Scientist: How does a small protein grip a site where hydrophobic side chains lie among charges and backbone groups that need hydrogen bonds? The target is a DUF4139 domain-containing protein from an unclassified Halothiobacillus.

Target sequence: MSLGFGADRRIQVTVDQKPDQREENGVIGKSTQMVRRTLVEVQSQHKEPVAVTVIMNLPIAEDSEISVESLADTTPPTTKQFDGIDGVWAWSNQIKPGQKITLNFGFRLRWPSDKTLSGL

Starting minibinder: VPDDEPPKSLTRLRWSESGEELPPAQYPFVVIVYPDGRPEVIEIPLLFTPRPPPRSFRRRVRRWVRRQAQ

Predicted starting complex, target first:
């Protein structure tokens, strides 16, 4: 889905939230794994280079049996602690005229299959 | 007003006490800060009922933008 969101008509943003990929692993003491990926594309029609910042968040586990790991193909962020908030990632880019950038944000969750996760 | 406290994180994972499985939550939005400094929340309509970021977080983003634009 394509679209000029919001406040700047010369910036086009596309967000593609991939379907969650979930599986169970192991024979004894099975664990559940879930992978989530978000693809963000930003394109500029400005006549000069302009700055755009994209902010997304990584969930933080409150229990040592819950594992959160960013995926290797995640685009390296400018910061993993936007405004001092742990797990809030930001990508600050200068985008040249006509340039399109693509940001990959992916993470993997793992937890024991006999327990159920809750998000806040 | 009490929205000045920085949260530890926007999404926290813990065990469900009700037994209800909630998706492991990426907070289901993307925030874009445009060249003029205006932030916009992009809600992701396909996966969850979106939970918008706290109002204080949007204010923090706007304040951050002003510091960068000096």
């Amino acid at each position: 889905m394509s679209l000029g969101f919001g406040a700047d008509r010369r910036i086009q943003v596309t967000v593609d939230q991939k379907p969650d990929q979930r599986e169970e692993n192991g024979v004894i003491g099975k664990s559940t794994q879930m992978v989530r990926r978000t693809l963000v594309e930003v394109q500029s029609q400005h006549k000069e280079p302009v700055a755009v910042t994209v902010i997304m968040n990584l969930p933080i586990a409150e229990d040592s049996e819950i594992s959160v790991e960013s995926l290797a193909d995640t685009t390296p962020p400018t910061t993993k602690q936007f405004d001092g908030i742990d797990g809030v990632w930001a990508w600050s880019n200068q985008i040249k005229p006509g340039q399109k950038i693509t940001l990959n944000f992916g993470f993997r969750l793992r937890w024991p299959s006999d327990k159920t996760l809750s998000g806040l | 007003v009490p929205d000045d406290e920085p949260p530890k994180s926007l999404t926290r994972l813990r065990w469900s006490e009700s037994g209800e499985e909630l998706p492991p939550a990426q907070y289901p939005f993307v925030v874009i800060v445009y060249p003029d400094g205006r932030p916009e929340v992009i809600e992701i309509p396909l996966l969850f009922t979106p939970r918008p970021p706290p109002r204080s977080f949007r204010r923090r983003v706007r304040r951050w933008v002003r510091r960068q634009a000096q």

Colleague: It must cover the greasy surface while compensating polar groups for the water they lose. Every structure and binding outcome here is predicted, and none is measured. Each variant is compared with the reference, the best design so far, and its replacements carry forward only if it becomes the new reference.

Scientist: What do the binder replacements p.Arg14Asn and p.Leu47Tyr do?

Colleague: By the model, binding is about as likely as before. Strand residue 14 trades its salt bridge with target Glu62 for a hydrogen bond and keeps its backbone bond to target Ser118, so its charge seems dispensable. Neither side chain at loop position 47 makes steady contact.

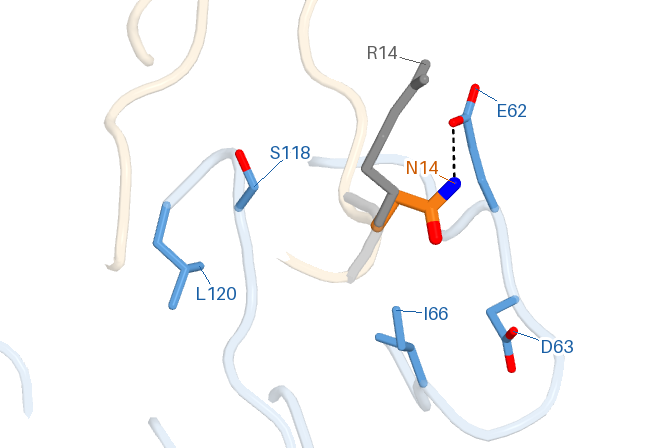
The p.Arg14Asn replacement, old side chain gray and new orange, with target residues including Glu62 and Ser118 in blue. Throughout, dashed lines are the polar contacts of just the one model drawn; the text goes by what most predictions agree on, which may be fewer bonds.

Scientist: And p.Glu21Gln with p.Ile44Val?

Colleague: The prediction hardly moves. Loop residue 21 loses its salt bridge to target Arg22, while the smaller valine, on the third strand, still reaches target Val15 and Gln17.

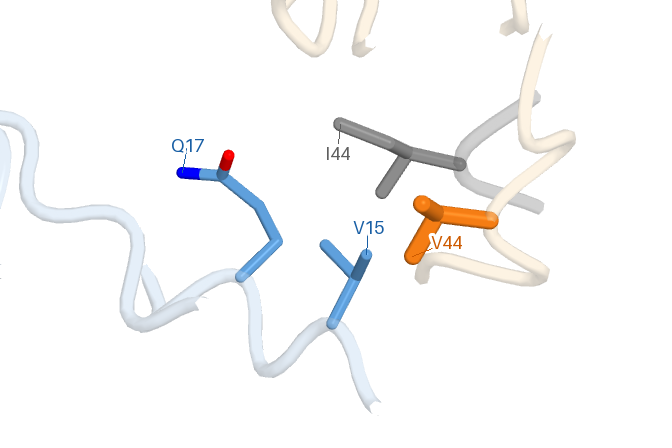
The p.Ile44Val replacement beside target Val15 and Gln17.

Scientist: What about p.Trp15Arg and p.Gln26Met?

Colleague: Modelled binding is essentially unchanged. Binder Arg15 gives up the tryptophan's packing against target Trp111, Pro112 and Leu117, but forms salt bridges with Asp63 and Glu65, close to the like-charged Lys115. Binder Met26 adds contacts with target Arg36, Pro59 and Leu109. Gains and losses may cancel.

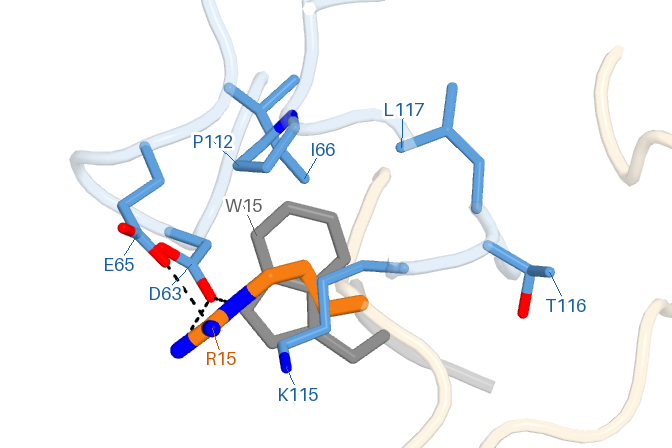
The p.Trp15Arg replacement with target Asp63, Glu65 and Lys115.

Scientist: How do p.Val31Met and p.Arg60Tyr fare?

Colleague: They come out level with the reference in the model. Strand residue 31 keeps its backbone bond and packing with target Ile55. On the binder's helix, Tyr60 hydrogen-bonds to target Asp83 in place of the salt bridge.

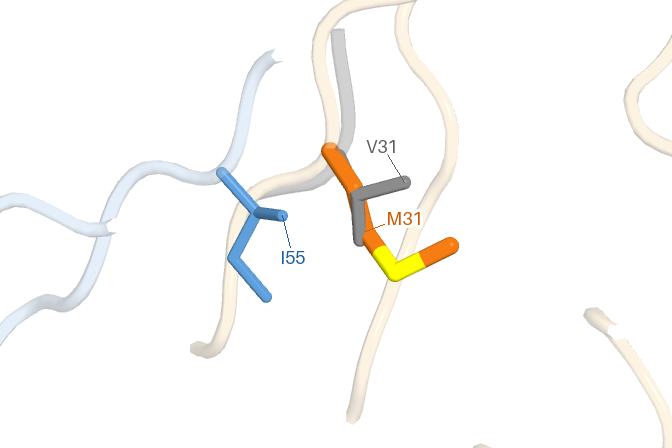
The p.Val31Met replacement beside target Ile55.

Scientist: What follows from p.Phe29Met with p.Arg60Pro?

Colleague: This variant is more likely to bind, by the model, and becomes the reference. The local contacts don't explain why. Strand residue 29, previously without a steady partner, only grazes target Ile55 and Met56, and Pro60 loses the bridge to target Asp83. Elsewhere, binder loop residues 45 to 47 gain contacts with target Arg36, which may contribute.

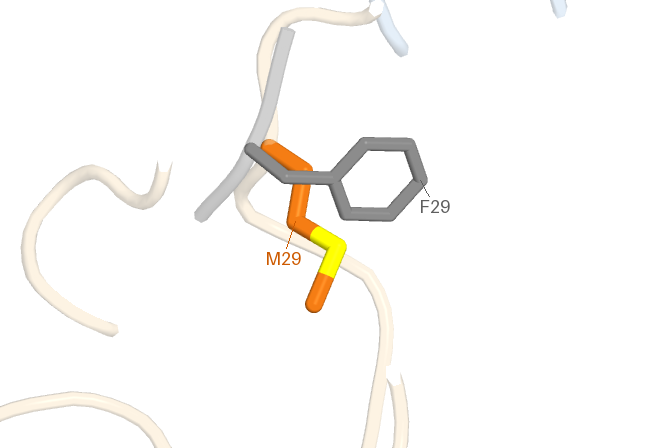
The p.Phe29Met replacement, with no target residue near enough to draw.

Scientist: And p.Pro28Ala together with p.Met29Phe?

Colleague: Predicted binding becomes more likely, making this the reference. Binder Pro28 only brushes target Arg36, whereas Ala28 rests against target Met56, and the restored Phe29 packs and pairs backbones with target Ile55. The pose shifts, with binder Val31 now bonding to target Thr53 instead of Ile55. Removing proline may let the strand realign, though neither replacement is tested alone.

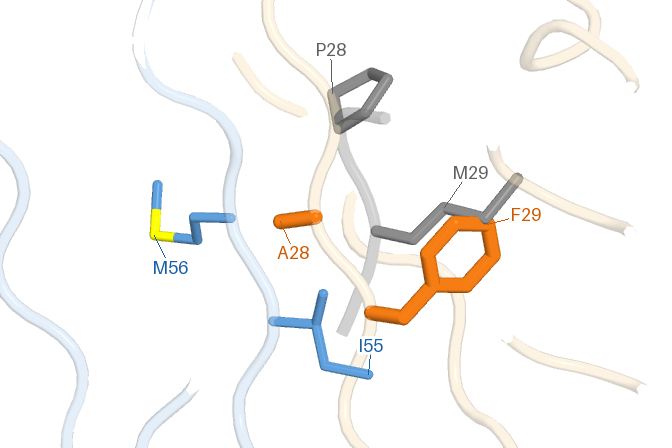
The p.Met29Phe and p.Pro28Ala replacements near target Ile55 and Met56, with the old binder laid onto the new pose.

Scientist: What of p.Leu10Tyr and p.Leu22Ile?

Colleague: The model finds little difference. In the binder's loops, Tyr10 adds target Ile85 to its Val88 contact, and Ile22 keeps its backbone bonds while adding packing against target Ser118 and Leu120. More contact need not improve a design.

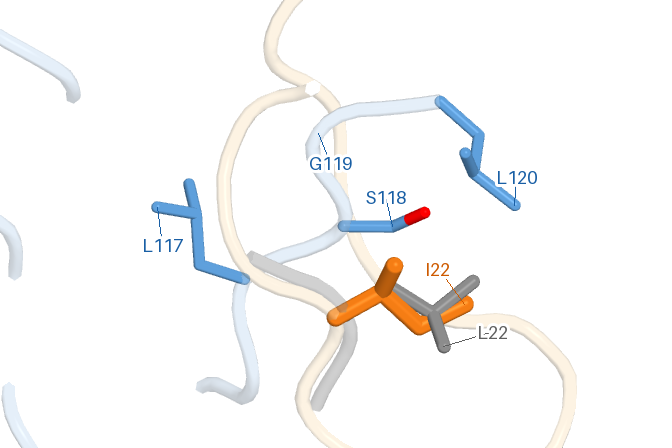
The p.Leu22Ile replacement with target Leu117, Ser118, Gly119 and Leu120.

Scientist: And p.Ile42Met alone?

Colleague: Computed binding stays about as likely. Isoleucine on this strand skims target Phe5 and Val13; methionine settles against Val13 without evident benefit.

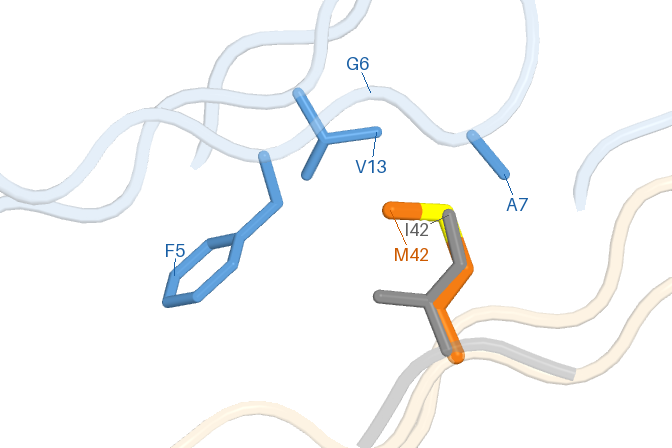
The p.Ile42Met replacement near target Phe5 and Val13.

Scientist: What happens with p.Val31Pro and p.Phe48Tyr?

Colleague: The model makes this variant far more likely to bind, and it becomes the reference. Binder Pro31 keeps the backbone bond to target Thr53, since proline's carbonyl can still accept one, and adds packing against Thr53 and Ile55. Binder Tyr48 retains the phenylalanine's contacts with target Asp20 and Arg36, adds Gln17, and hydrogen-bonds to the Asp20 backbone, presumably through its hydroxyl. Either replacement, or both, could be responsible.

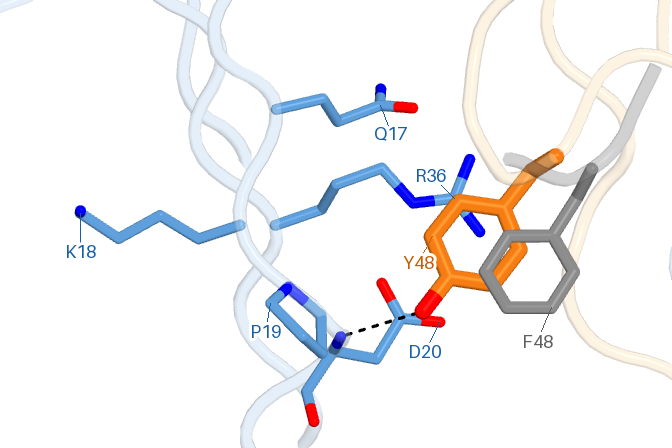
The p.Phe48Tyr replacement with target Gln17, Asp20 and Arg36.

Scientist: How does p.Ala28Leu compare?

Colleague: It roughly ties in the prediction. Binder Ala28 now only grazes target Ile55 and Met56, while leucine packs against target Val15 and Met56. The extra bulk appears tolerated but unnecessary.

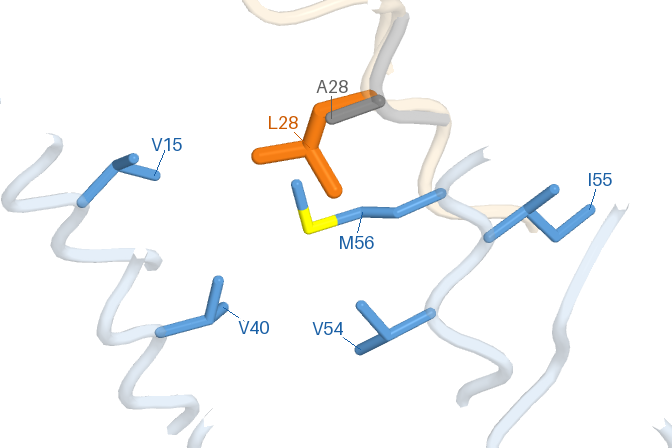
The p.Ala28Leu replacement near target Val15, Ile55 and Met56.

Scientist: And p.Glu40Ile with p.Leu46Met?

Colleague: Binding is far less likely, by the model. In the reference, strand residue Glu40 forms a salt bridge with target Arg9, and loop residue Leu46 lies against target Gln17. The variant cannot be placed reliably, so its contacts are unknown. Losing the charge pair could matter, but the replacements aren't separated.

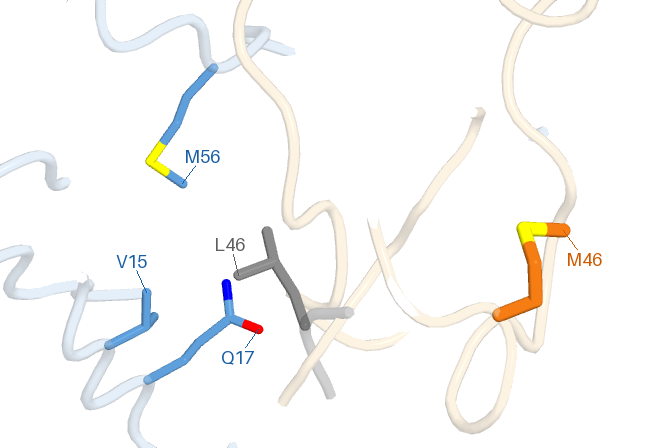
The p.Leu46Met replacement near target Val15, Gln17 and Met56, with the variant laid onto the earlier design's pose.

Scientist: What do p.Leu13Phe and p.Tyr48Arg give?

Colleague: A variant predicted to be less likely to bind. Strand residue 13 stays among target Pro59, Ile66 and Leu109 but loses its backbone bond to Glu62, perhaps because the ring is bulkier. Binder Arg48 loses target Asp20 and bonds to the Lys18 backbone instead, while binder Leu47 loses packing on target Gln17 and Pro19. Either site could account for the decline.

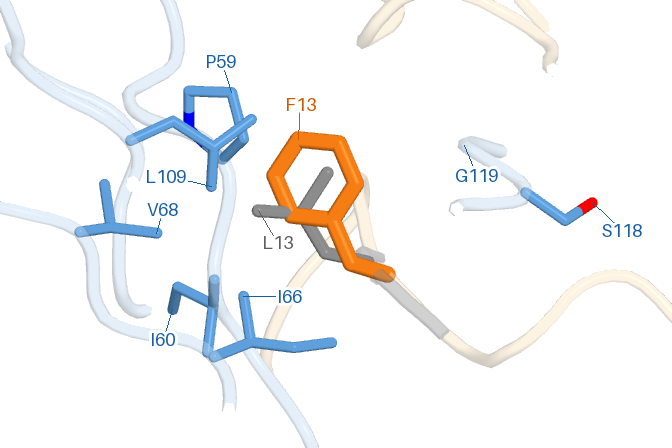
The p.Leu13Phe replacement among target Pro59, Ile66, Val68 and Leu109.

Scientist: What about p.Glu20Ser and p.Tyr27Ala?

Colleague: The modelled chance of binding falls sharply, and no dependable pose emerges. In the reference, loop residue Glu20 merely brushes target Thr116 and Leu117, and strand residue Tyr27 bonds through its backbone to target Asn57. Those contacts don't explain so large a loss.

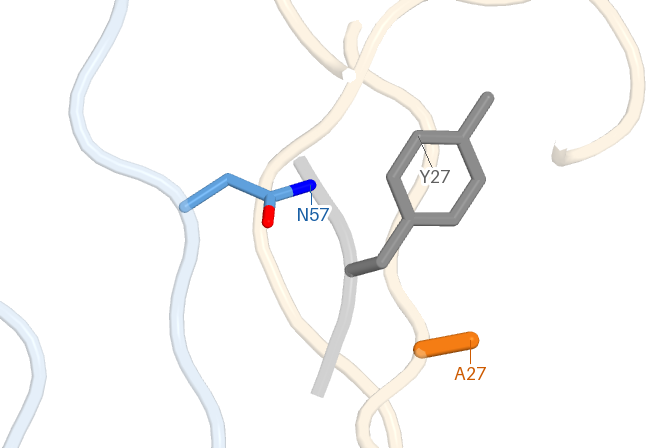
The p.Tyr27Ala replacement beside target Asn57.

Scientist: And p.Pro60Arg by itself?

Colleague: It makes binding more likely in the model, and this becomes the reference. Proline scarcely reaches target Asp83, whereas arginine restores the salt bridge, and binder Phe57 regains target Phe82. Charge pairing and a better helix former may both help in this pose, although proline's earlier arrival in an improved variant suggests that context matters.

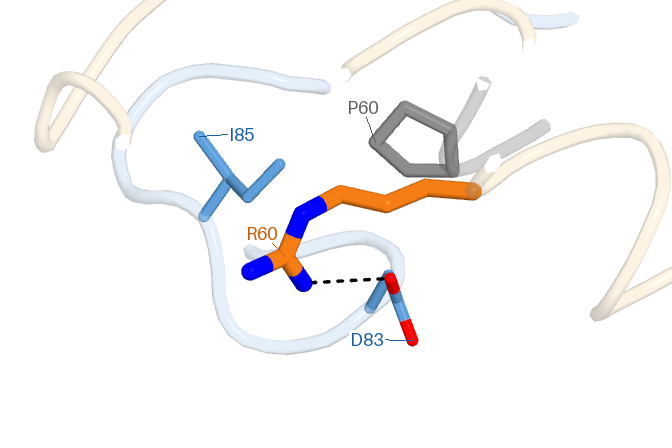
The p.Pro60Arg replacement with target Asp83 and Ile85.

Scientist: How about p.Arg12Glu with p.Trp64Tyr?

Colleague: The predicted likelihood holds steady. Strand residue 12 swaps a salt bridge with target Glu62 for a like-charge approach, but binder Lys8 gains a bridge to that glutamate, possibly compensating. On the helix, Tyr64 keeps the packing against target Thr53 and Phe82 and adds a hydrogen bond to Thr53.

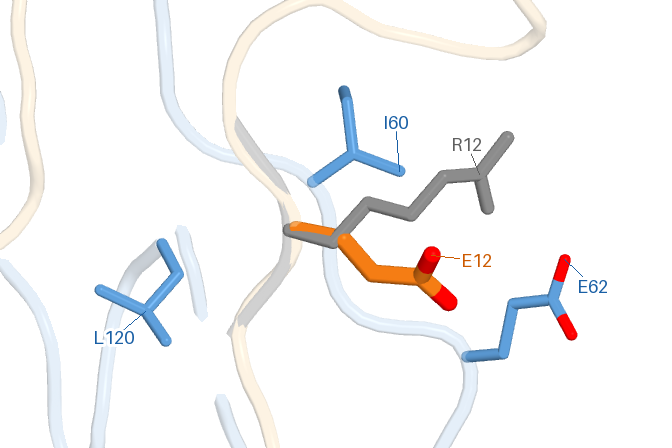
The p.Arg12Glu replacement near target Ile60, Glu62 and Leu120.

Scientist: And p.Glu20Gln?

Colleague: Binding is about equally likely, by the model. Both side chains only skim target Thr116 and Leu117, suggesting that this position needs no negative charge.

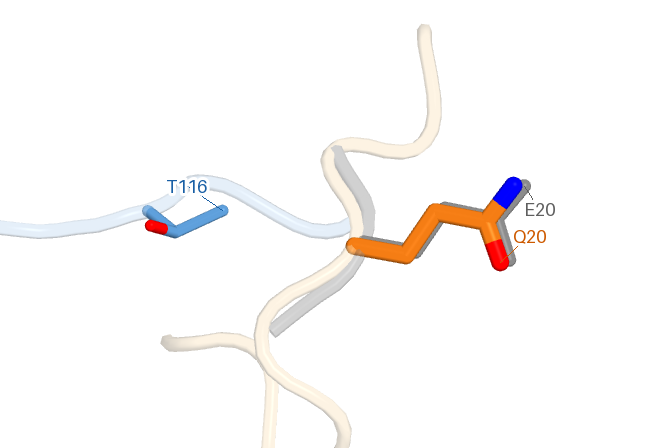
The p.Glu20Gln replacement beside target Thr116.

Scientist: Which design is best overall?

Colleague: The reference established by p.Pro60Arg, which is predicted to be far more likely to bind than the start. Its net replacements are p.Pro28Ala, p.Val31Pro and p.Phe48Tyr.

Final sequence: VPDDEPPKSLTRLRWSESGEELPPAQYAFVPIVYPDGRPEVIEIPLLYTPRPPPRSFRRRVRRWVRRQAQ

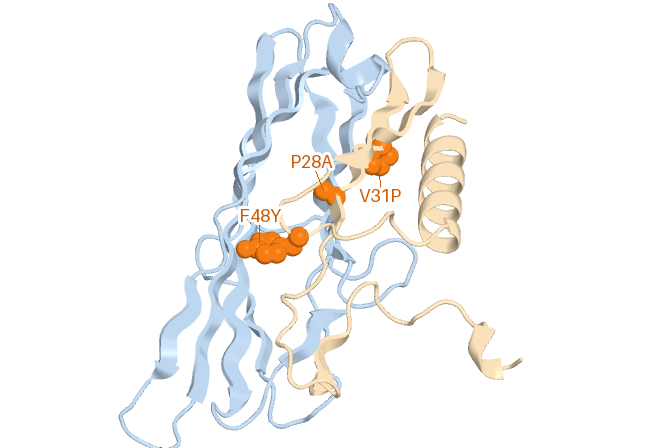
The whole final complex, target pale blue and binder pale orange, with side chains that differ from the start as orange spheres.

Scientist: So what does this target want from a binder?

Colleague: The predictions favor backbone pairing supported by hydrophobic packing. On the binder's first strand, that means aliphatic Leu13 against target Pro59, Ile66 and Leu109, with tryptophan or arginine at binder position 15. On the second, they favor alanine or leucine at 28, with Phe29 and Pro31 along target Ile55 and Thr53. Binder Tyr48 offers a ring and a hydrogen bond near target Asp20. The helix supplies aromatics at 57 and 64 against target Phe82, and Arg60 for target Asp83.

The predictions disfavor three pairs, without singling out either member: p.Glu40Ile with p.Leu46Met, p.Glu20Ser with p.Tyr27Ala and, less severely, p.Leu13Phe with p.Tyr48Arg. Extra packing at binder positions 10, 22 or 42 brings no predicted gain.